Mutational analysis of a nanobody designed against a HEPN domain protein

The target was a SAV-6107-like HEPN domain-containing protein from Gemmatimonadota: MPSKSAPRPPAPSDHPVRDAADALCRAAQESSHQHDRLARVLKHGLDDLELEGVAEVVDLCDGILVKATARYEMVAADGRARDEAWWRAANALWMAAREYCRRHAQSDAVATRLKKHGTKELSEISVEYELELSARMALRQALAGYLAIRPEAA

The starting binder was a nanobody (VHH): QVQLQESGGGLVQAGGSLRLSCAASGNIGSNSIMGWYRQAPGKEREFVASITYGGNTNYADSVKGRFTISRDNAKNTVYLQMNSLKPEDTAVYYCAVGRILGGGSLAFLLYWGQGTQVTVSS

This is the structural model for those sequences.
């Protein structure tokens, strides 16, 4: 939970739900940036060490996103329903992040199963990839929507 | 960069045996799955066998008991021992390597060989 700290100036940003939404925004931005970097390396760069290093950073950023998504959910559960544009944008961001995190967890489970047991069909990965990709694109849209309302969260 | 080189294909009479090999150059990692697919003329490519780095195998029902997949992790090489060959096993056999990067990552890299012809005459 964010805390009230003196001598921090009074501001609308002292709201715990807003602080959690801003943290979620930053986690989503970094996840999006690192996925873009991974896509470029897969397309153009073939150094195995660079590829493994970028993949590890993506995993770290997605882990942070999972935690920020769970934190927002916990903090927002104490909140009241609101109609303000900021709250709509924050909830849209959270909903998209939650769906991405669900797809990411499913992809992780598939990868774990494949590493241990193998597969009769390599194409099964493309289905999970397409679903996760769709969720990531929705997350990018919701992120843009949140930043349009609250650019200082960047 | 991973490159795959198949060998061991050829012409054999029904009932005979062949052993296919596929050497991977480059780093395929300890999370790799190696396998074989085949494609007969006018048909879609179909799964034959796969093996994980730890040695777990999967086989298509049509080849169980006749084909054995194995791998040598030190040589980054996968083998397919094909016994009791039938004319319906005639196809181009493709080596495949799947490499999973990171835990649960979507960075799944799939590499294919150029294929080796297996022809089983009656």
């Amino acid at each position: 939970m964010p805390s009230k700290s003196a001598p921090r100036p009074p501001a609308p940003s002292d709201h715990p739900v807003r602080d959690a939404a801003d943290a979620l925004c930053r986690a989503a931005q970094e996840s999006s940036h690192q996925h873009d970097r991974l896509a470029r390396v897969l397309k153009h760069g073939l150094d195995d060490l660079e590829l493994e290093g970028v993949a590890e950073v993506v995993d770290l950023c997605d882990g942070i996103l999972v935690k920020a998504t769970a934190r927002y959910e916990m903090v927002a559960a104490d909140g009241r329903a609101r109609d303000e544009a900021w709250w709509r944008a924050a909830n849209a961001l959270w909903m998209a992040a939650r769906e991405y995190c669900r797809r990411h967890a499913q992809s992780d489970a598939v990868a774990t199963r494949l590493k241990k047991h193998g597969t009769k069909e390599l194409s099964e990965i493309s289905v999970e990839y397409e679903l996760e990709l769709s969720a990531r694109m929705a997350l990018r849209q919701a992120l843009a929507g949140y930043l349009a309302i609250r650019p200082e969260a960047a | 960069q991973v490159q795959l080189q198949e060998s061991g294909g050829g012409l054999v009479q029904a009932g005979g045996s062949l052993r296919l090999s596929c050497a991977a150059s480059g780093n395929i990692g300890s999370n790799s799955i190696m396998g074989w697919y085949r494609q007969a003329p006018g048909k879609e490519r179909e799964f034959v066998a796969s093996i994980t780095y730890g040695g777990n195998t999967n086989y298509a029902d049509s080849v169980k008991g006749r084909f054995t997949i194995s791998r040598d992790n030190a040589k980054n090489t996968v083998y397919l021992q094909m016994n009791s060959l039938k004319p319906e096993d005639t196809a181009v056999y493709y080596c495949a390597v799947g490499r999973i990067l990171g835990g649960g990552s979507l960075a799944f890299l799939l590499y294919w060989g150029q294929g080796t012809q297996v022809t089983v005459s009656s």

All structures and effects reported here came from a prediction model rather than from measurement, and real binding may differ. Residues are numbered sequentially along each chain, not by an antibody scheme.

The site was mostly helical. On one side, acidic target residues D48, E52 and D59 lay near hydrophobic L42 and L51 and faced the binder's CDR3. On the other, a lysine-rich stretch from K115 to K120 met CDR1, CDR2 and the framework, then led into hydrophobic target residues L122 and I125. All mutations were in the binder, and each mutant was built on and compared with the running best, initially the starting design.

S50T+G102P+G103Y left predicted binding essentially unchanged. In CDR2, T50 retained a hydroxyl and the hydrogen bond to the target's T119 backbone. In CDR3, P102 rested against target E52 and A55, while Y103 exchanged a backbone hydrogen bond to target D59 for packing against E56 and D59. The added contact brought no net benefit.

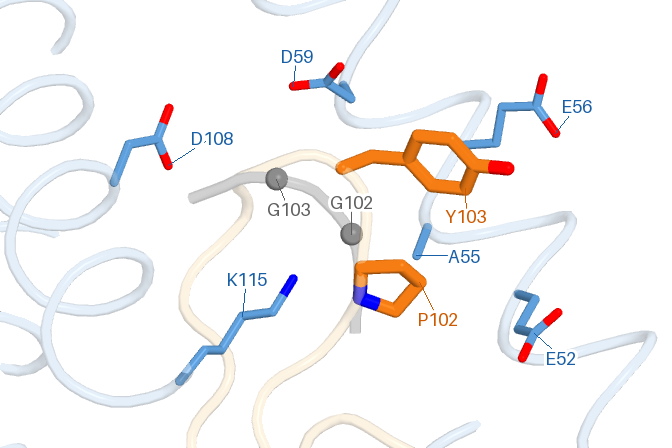
G103Y and G102P near target E52, A55, E56 and D59, with old side chains in gray, new ones in orange and target residues in blue. Dashes in these pictures mark polar contacts in a single prediction; the text follows the consensus of the predictions, so the two can differ.

With N31W+N56G+G103N, predicted affinity was lower. Previously, N31 in CDR1 had packed against target K115, N56 in CDR2 had hydrogen-bonded to the K116 backbone, and G103 to D59. The mutant could not be placed reliably on the target, so its contacts offered no explanation.

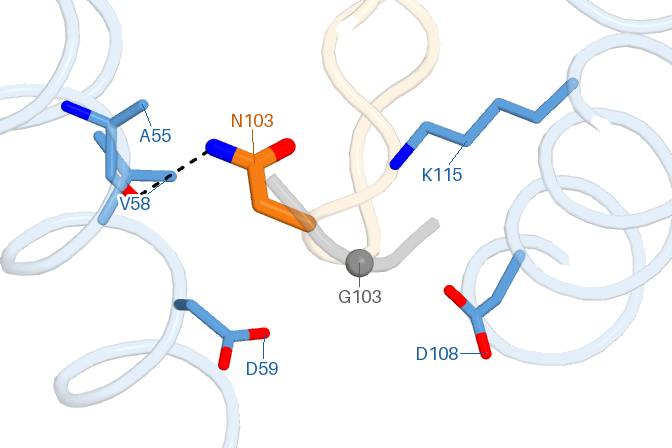
G103N with target A55, V58, D59, D108 and K115.

G103H+L109M made no appreciable difference to predicted binding. H103 kept the bond to target D59, which used only the binder's backbone, and M109 in CDR3 covered target L42 as the similarly hydrophobic leucine had.

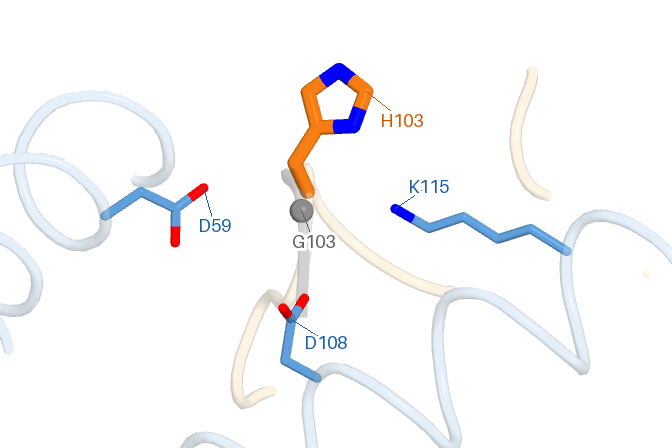
G103H beside target D59, D108 and K115.

N58R reduced predicted binding. This CDR2 asparagine had hydrogen-bonded to the target's H117 backbone and lain against K120. A longer, positive side chain may have been hard to fit beside that lysine in this design, but the mutant's modelled position was too uncertain to tell.

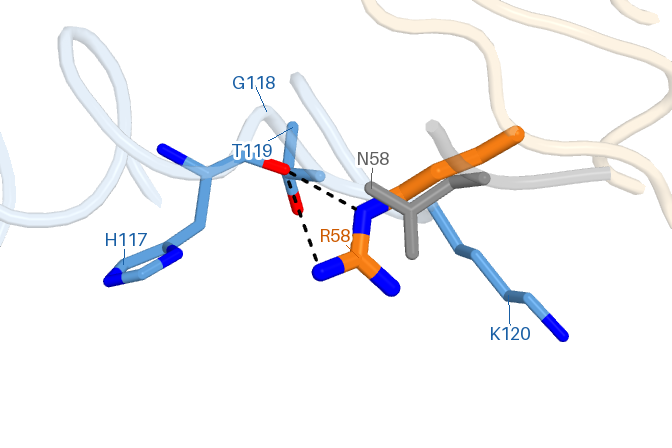
N58R and the target loop from H117 to K120.

Predicted affinity was much lower for R99H+I100R. In CDR3, R99 had formed salt bridges with target D48 and E52, and I100 had packed against A111, L114 and K115. No dependable binding mode emerged. Placing a positive charge against that partly hydrophobic, lysine-bearing patch was a plausible cause, although the mutations were not separated.

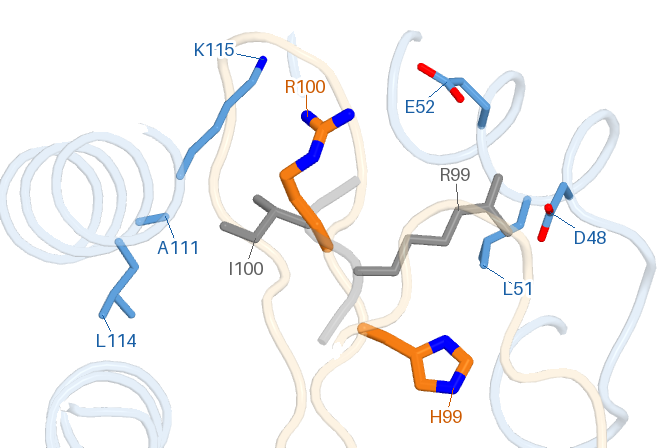
I100R and R99H among target D48, E52, A111, L114 and K115.

For Y59L+G102E, predicted binding was about the same. L59 in CDR2 preserved the backbone hydrogen bond to target K120. E102 formed a salt bridge with target K115, whereas glycine had only grazed D59. Nearby acidic residues or the cost of desolvating the charges may have offset that gain.

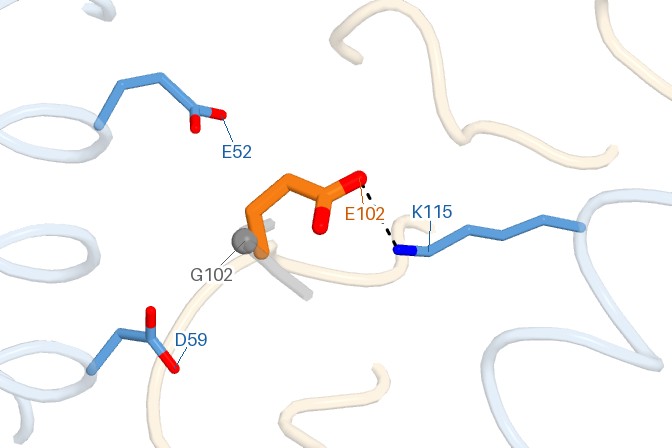
G102E with target E52, D59 and K115.

G103K alone left predicted affinity effectively unchanged. The lysine kept the backbone bond to target D59 and added packing against D59 and D108, but formed no salt bridge with either. The starting design remained the running best.

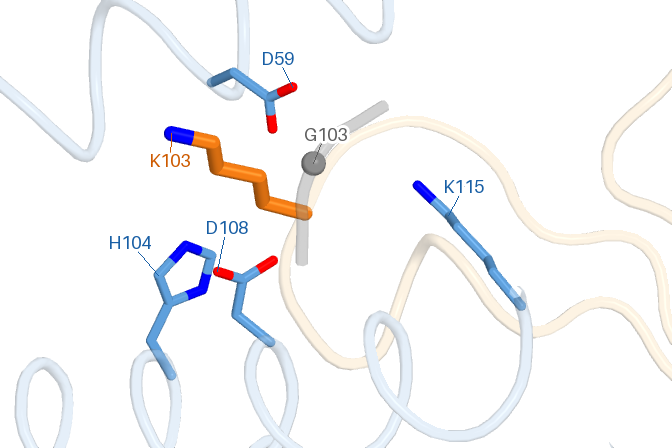
G103K near target D59, H104, D108 and K115.

G98L+F108Y improved predicted binding and became the running best. At the base of CDR3, G98 had made no consistent contact, whereas L98 reached target L122 and I125. The aromatic ring at binder position 108 shifted from those two residues to I125, S126 and Y129. Fuller coverage of this hydrophobic patch probably helped, though neither mutation could be credited alone.

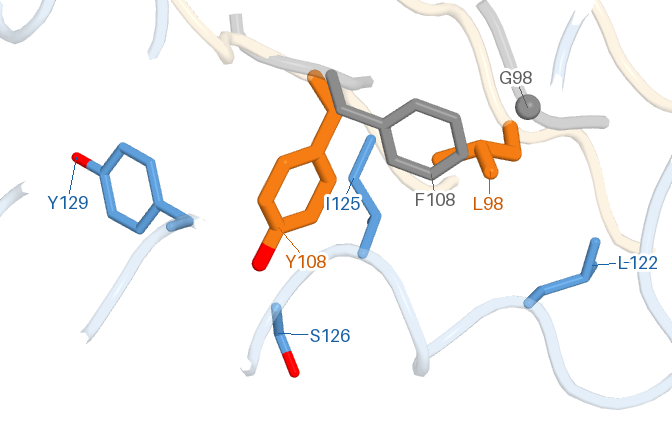
F108Y and G98L with target L122, I125, S126 and Y129.

Predicted binding was largely unchanged by R99L+L109F. F109 still packed against target L42, while L99 gave up the salt bridges to D48 and E52 and found no stable partner. Those bridges therefore seemed dispensable, which pointed toward I100R as the likelier problem in R99H+I100R.

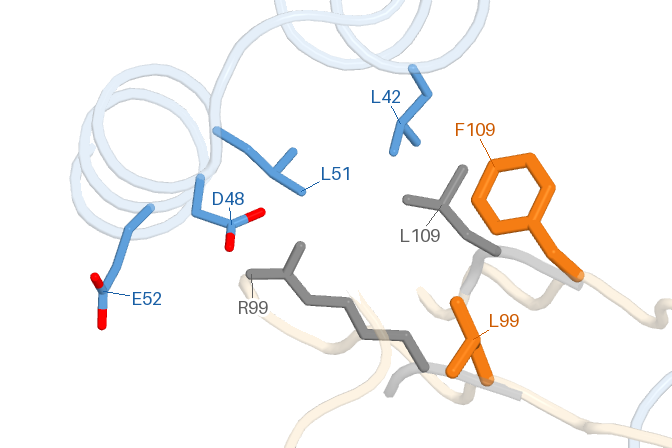
L109F and R99L with target L42, D48, L51 and E52.

G104N+Y108V gave lower predicted affinity. In CDR3, the G104 backbone had hydrogen-bonded to target D59 and H104, which N104 merely brushed. The smaller V108 retained target I125 but no longer reached S126 or Y129. Either loss could have contributed.

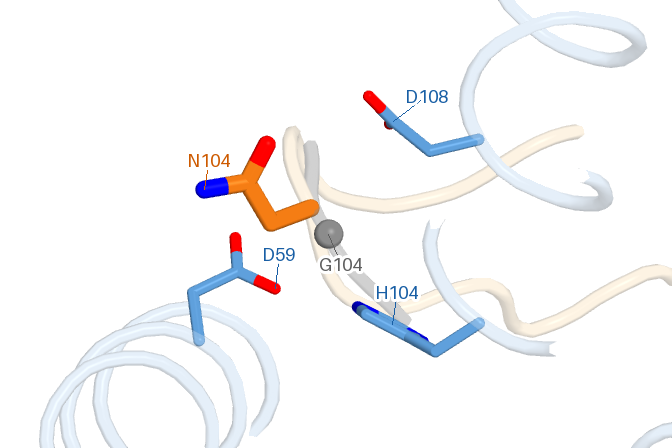
G104N beside target D59, H104 and D108.

With S105L, predicted affinity was higher, and the mutation was carried forward. This CDR3 serine had made only glancing contacts. L105 packed against target V110, A111 and E128, and its backbone hydrogen-bonded to S107 and E132. The binder shifted, losing contacts from its Y37 and L98 to target L122, but the larger hydrophobic side chain apparently anchored the loop well enough to outweigh this.

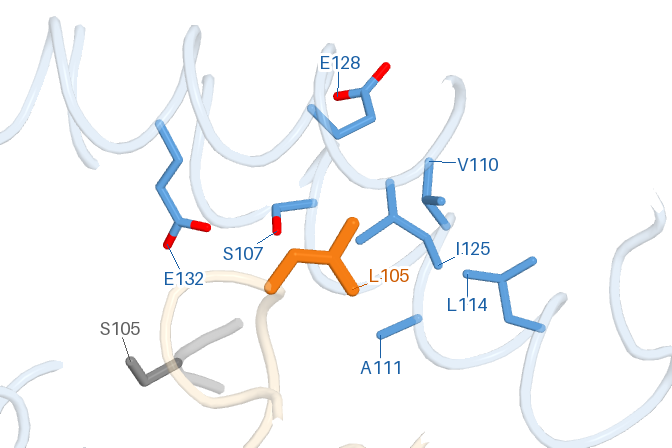
S105L, with the old binder overlaid on the new pose, near target S107, V110, A111, E128 and E132.

Y108L had little effect on predicted binding. Tyrosine had packed against target I125 and Y129, whereas leucine scarcely reached I125. Binder L105 picked up both residues, which may explain why the ring could be spared in this background.

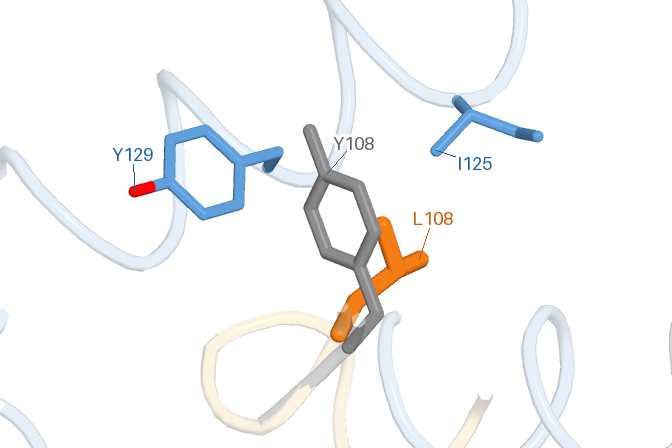
Y108L with target I125 and Y129.

Predicted binding was improved by G103K+G104S, which became the running best. K103 kept the backbone bond to target D59, packed against D59 and D108, and added a main-chain hydrogen bond with D108. S104 hydrogen-bonded to target E132, replacing a glycine that by then made only faint contacts. Because G103K had been neutral earlier, the gain probably depended on the serine hydroxyl or on the loop's position after S105L.

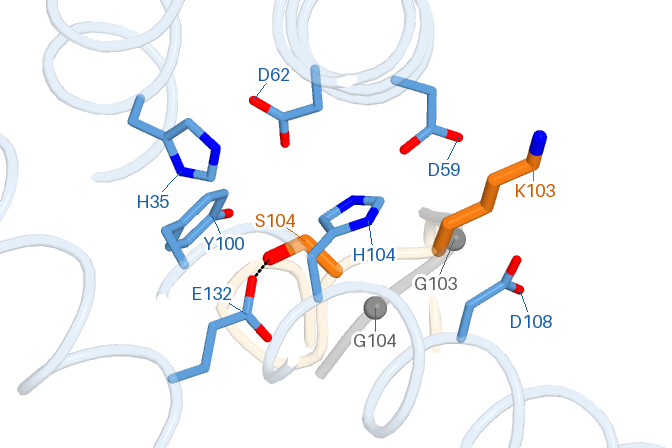
G103K and G104S among target D59, H104, D108 and E132.

N58R+Y108F+L109I had higher predicted affinity, and all three mutations were retained. R58 lay along target H117, G118 and K120 and hydrogen-bonded to the G118 backbone instead of that of H117, despite the nearby positive charge of K120. F108 moved from target I125 and Y129 to A111, I109 stayed on L42, and framework Y37 gained a hydrogen bond to target T119. Since N58R alone had been unfavorable in the starting design, its effect appeared to depend on the surrounding sequence.

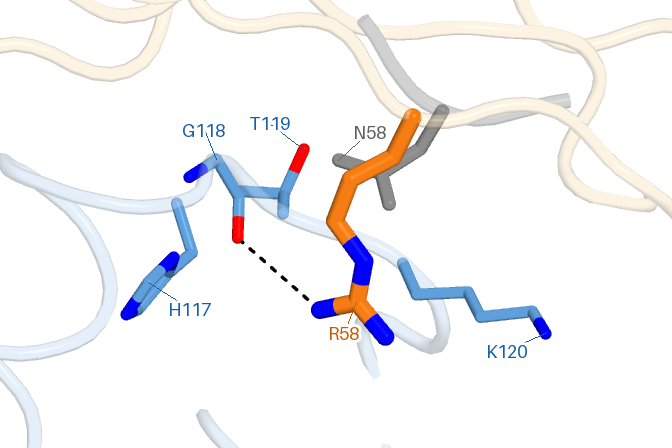
N58R alongside target H117, G118, T119 and K120.

N27Y+Y59P+G102D sharply reduced predicted binding. N27 in CDR1 had hydrogen-bonded to target D48, while binder Y59 and G102 had made little contact. The model found no trustworthy arrangement for the mutant. Loss of that bond, backbone distortion by proline, or repulsion between the new aspartate and target D59 could each have contributed, although the longer glutamate had been tolerated at position 102 earlier.

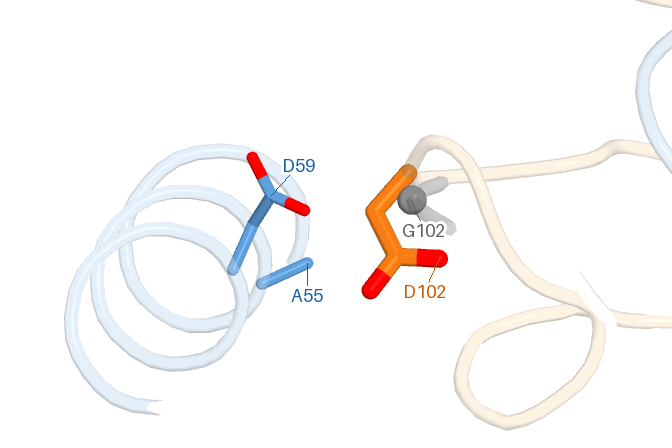
G102D near target A55 and D59.

For R58Q+L98H+S104H, predicted affinity was far lower. Q58 reverted to contacts like those of the original asparagine, and the more polar H98 lay on target L122 instead of T119. The binder's H104 bonded to target D59 in place of E132. Binder I33 and Y37 also lost their hold on T119, suggesting that a looser grip on the target loop compounded the loss at E132.

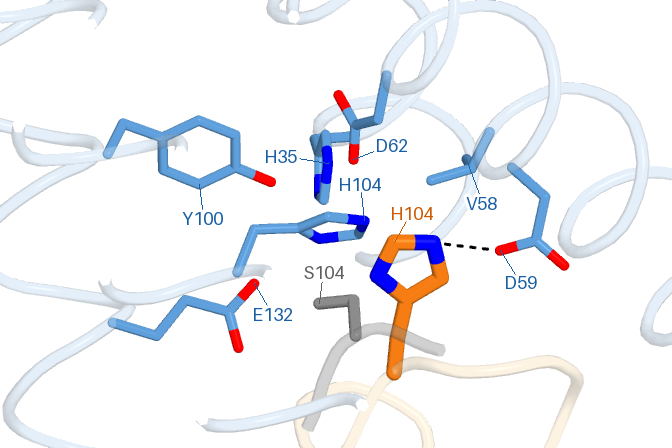
S104H among target V58, D59, D62, H104 and E132.

The best design overall carried N58R+G98L+G103K+G104S+S105L+L109I, with position 108 restored to phenylalanine. Its predicted affinity was much higher than that of the starting design, and its interface was modelled with confidence.

Its sequence was: QVQLQESGGGLVQAGGSLRLSCAASGNIGSNSIMGWYRQAPGKEREFVASITYGGNTRYADSVKGRFTISRDNAKNTVYLQMNSLKPEDTAVYYCAVLRILGKSLLAFILYWGQGTQVTVSS

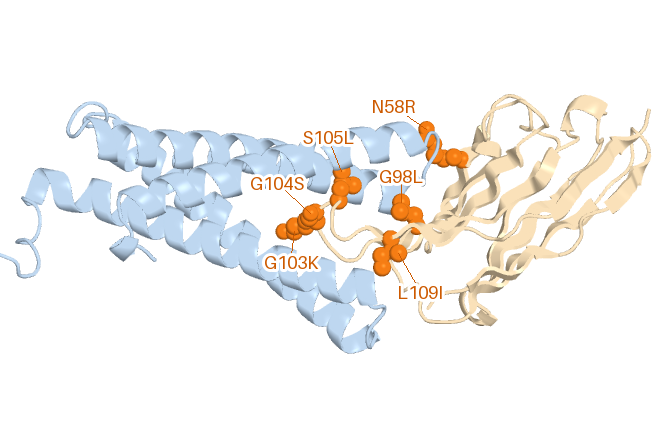
The whole final complex, with the target in pale blue, the binder in pale orange and side chains that differ from the start as orange spheres.

Taken together, the predictions favored a binder that set CDR3 against the target's helices while holding the H117 to K120 loop with I33, Y37, F47, S50 and R58. Within CDR3, the clearest preference was for leucine over serine at 105, which finally lay against target S107, E128 and Y129, next to binder L106 on H35, Y129 and L133. The favored combinations also had hydrophobic residues at 98 and 100, a backbone bond from 103 to target D59, and a small hydrogen-bond donor at 104 for target E132. Binder position 109 accepted several hydrophobic side chains against L42, position 108 accepted an aromatic residue or leucine, and the R99 salt bridges appeared optional.

The predictions argued against assuming that arginine at binder position 58 would suit every background. They also suggested avoiding arginine at 100, histidine at 98, side chains larger than serine at 104, proline at 59, and replacement of the contacting asparagines at 27, 31 and 56, although each of these was tested only alongside other mutations.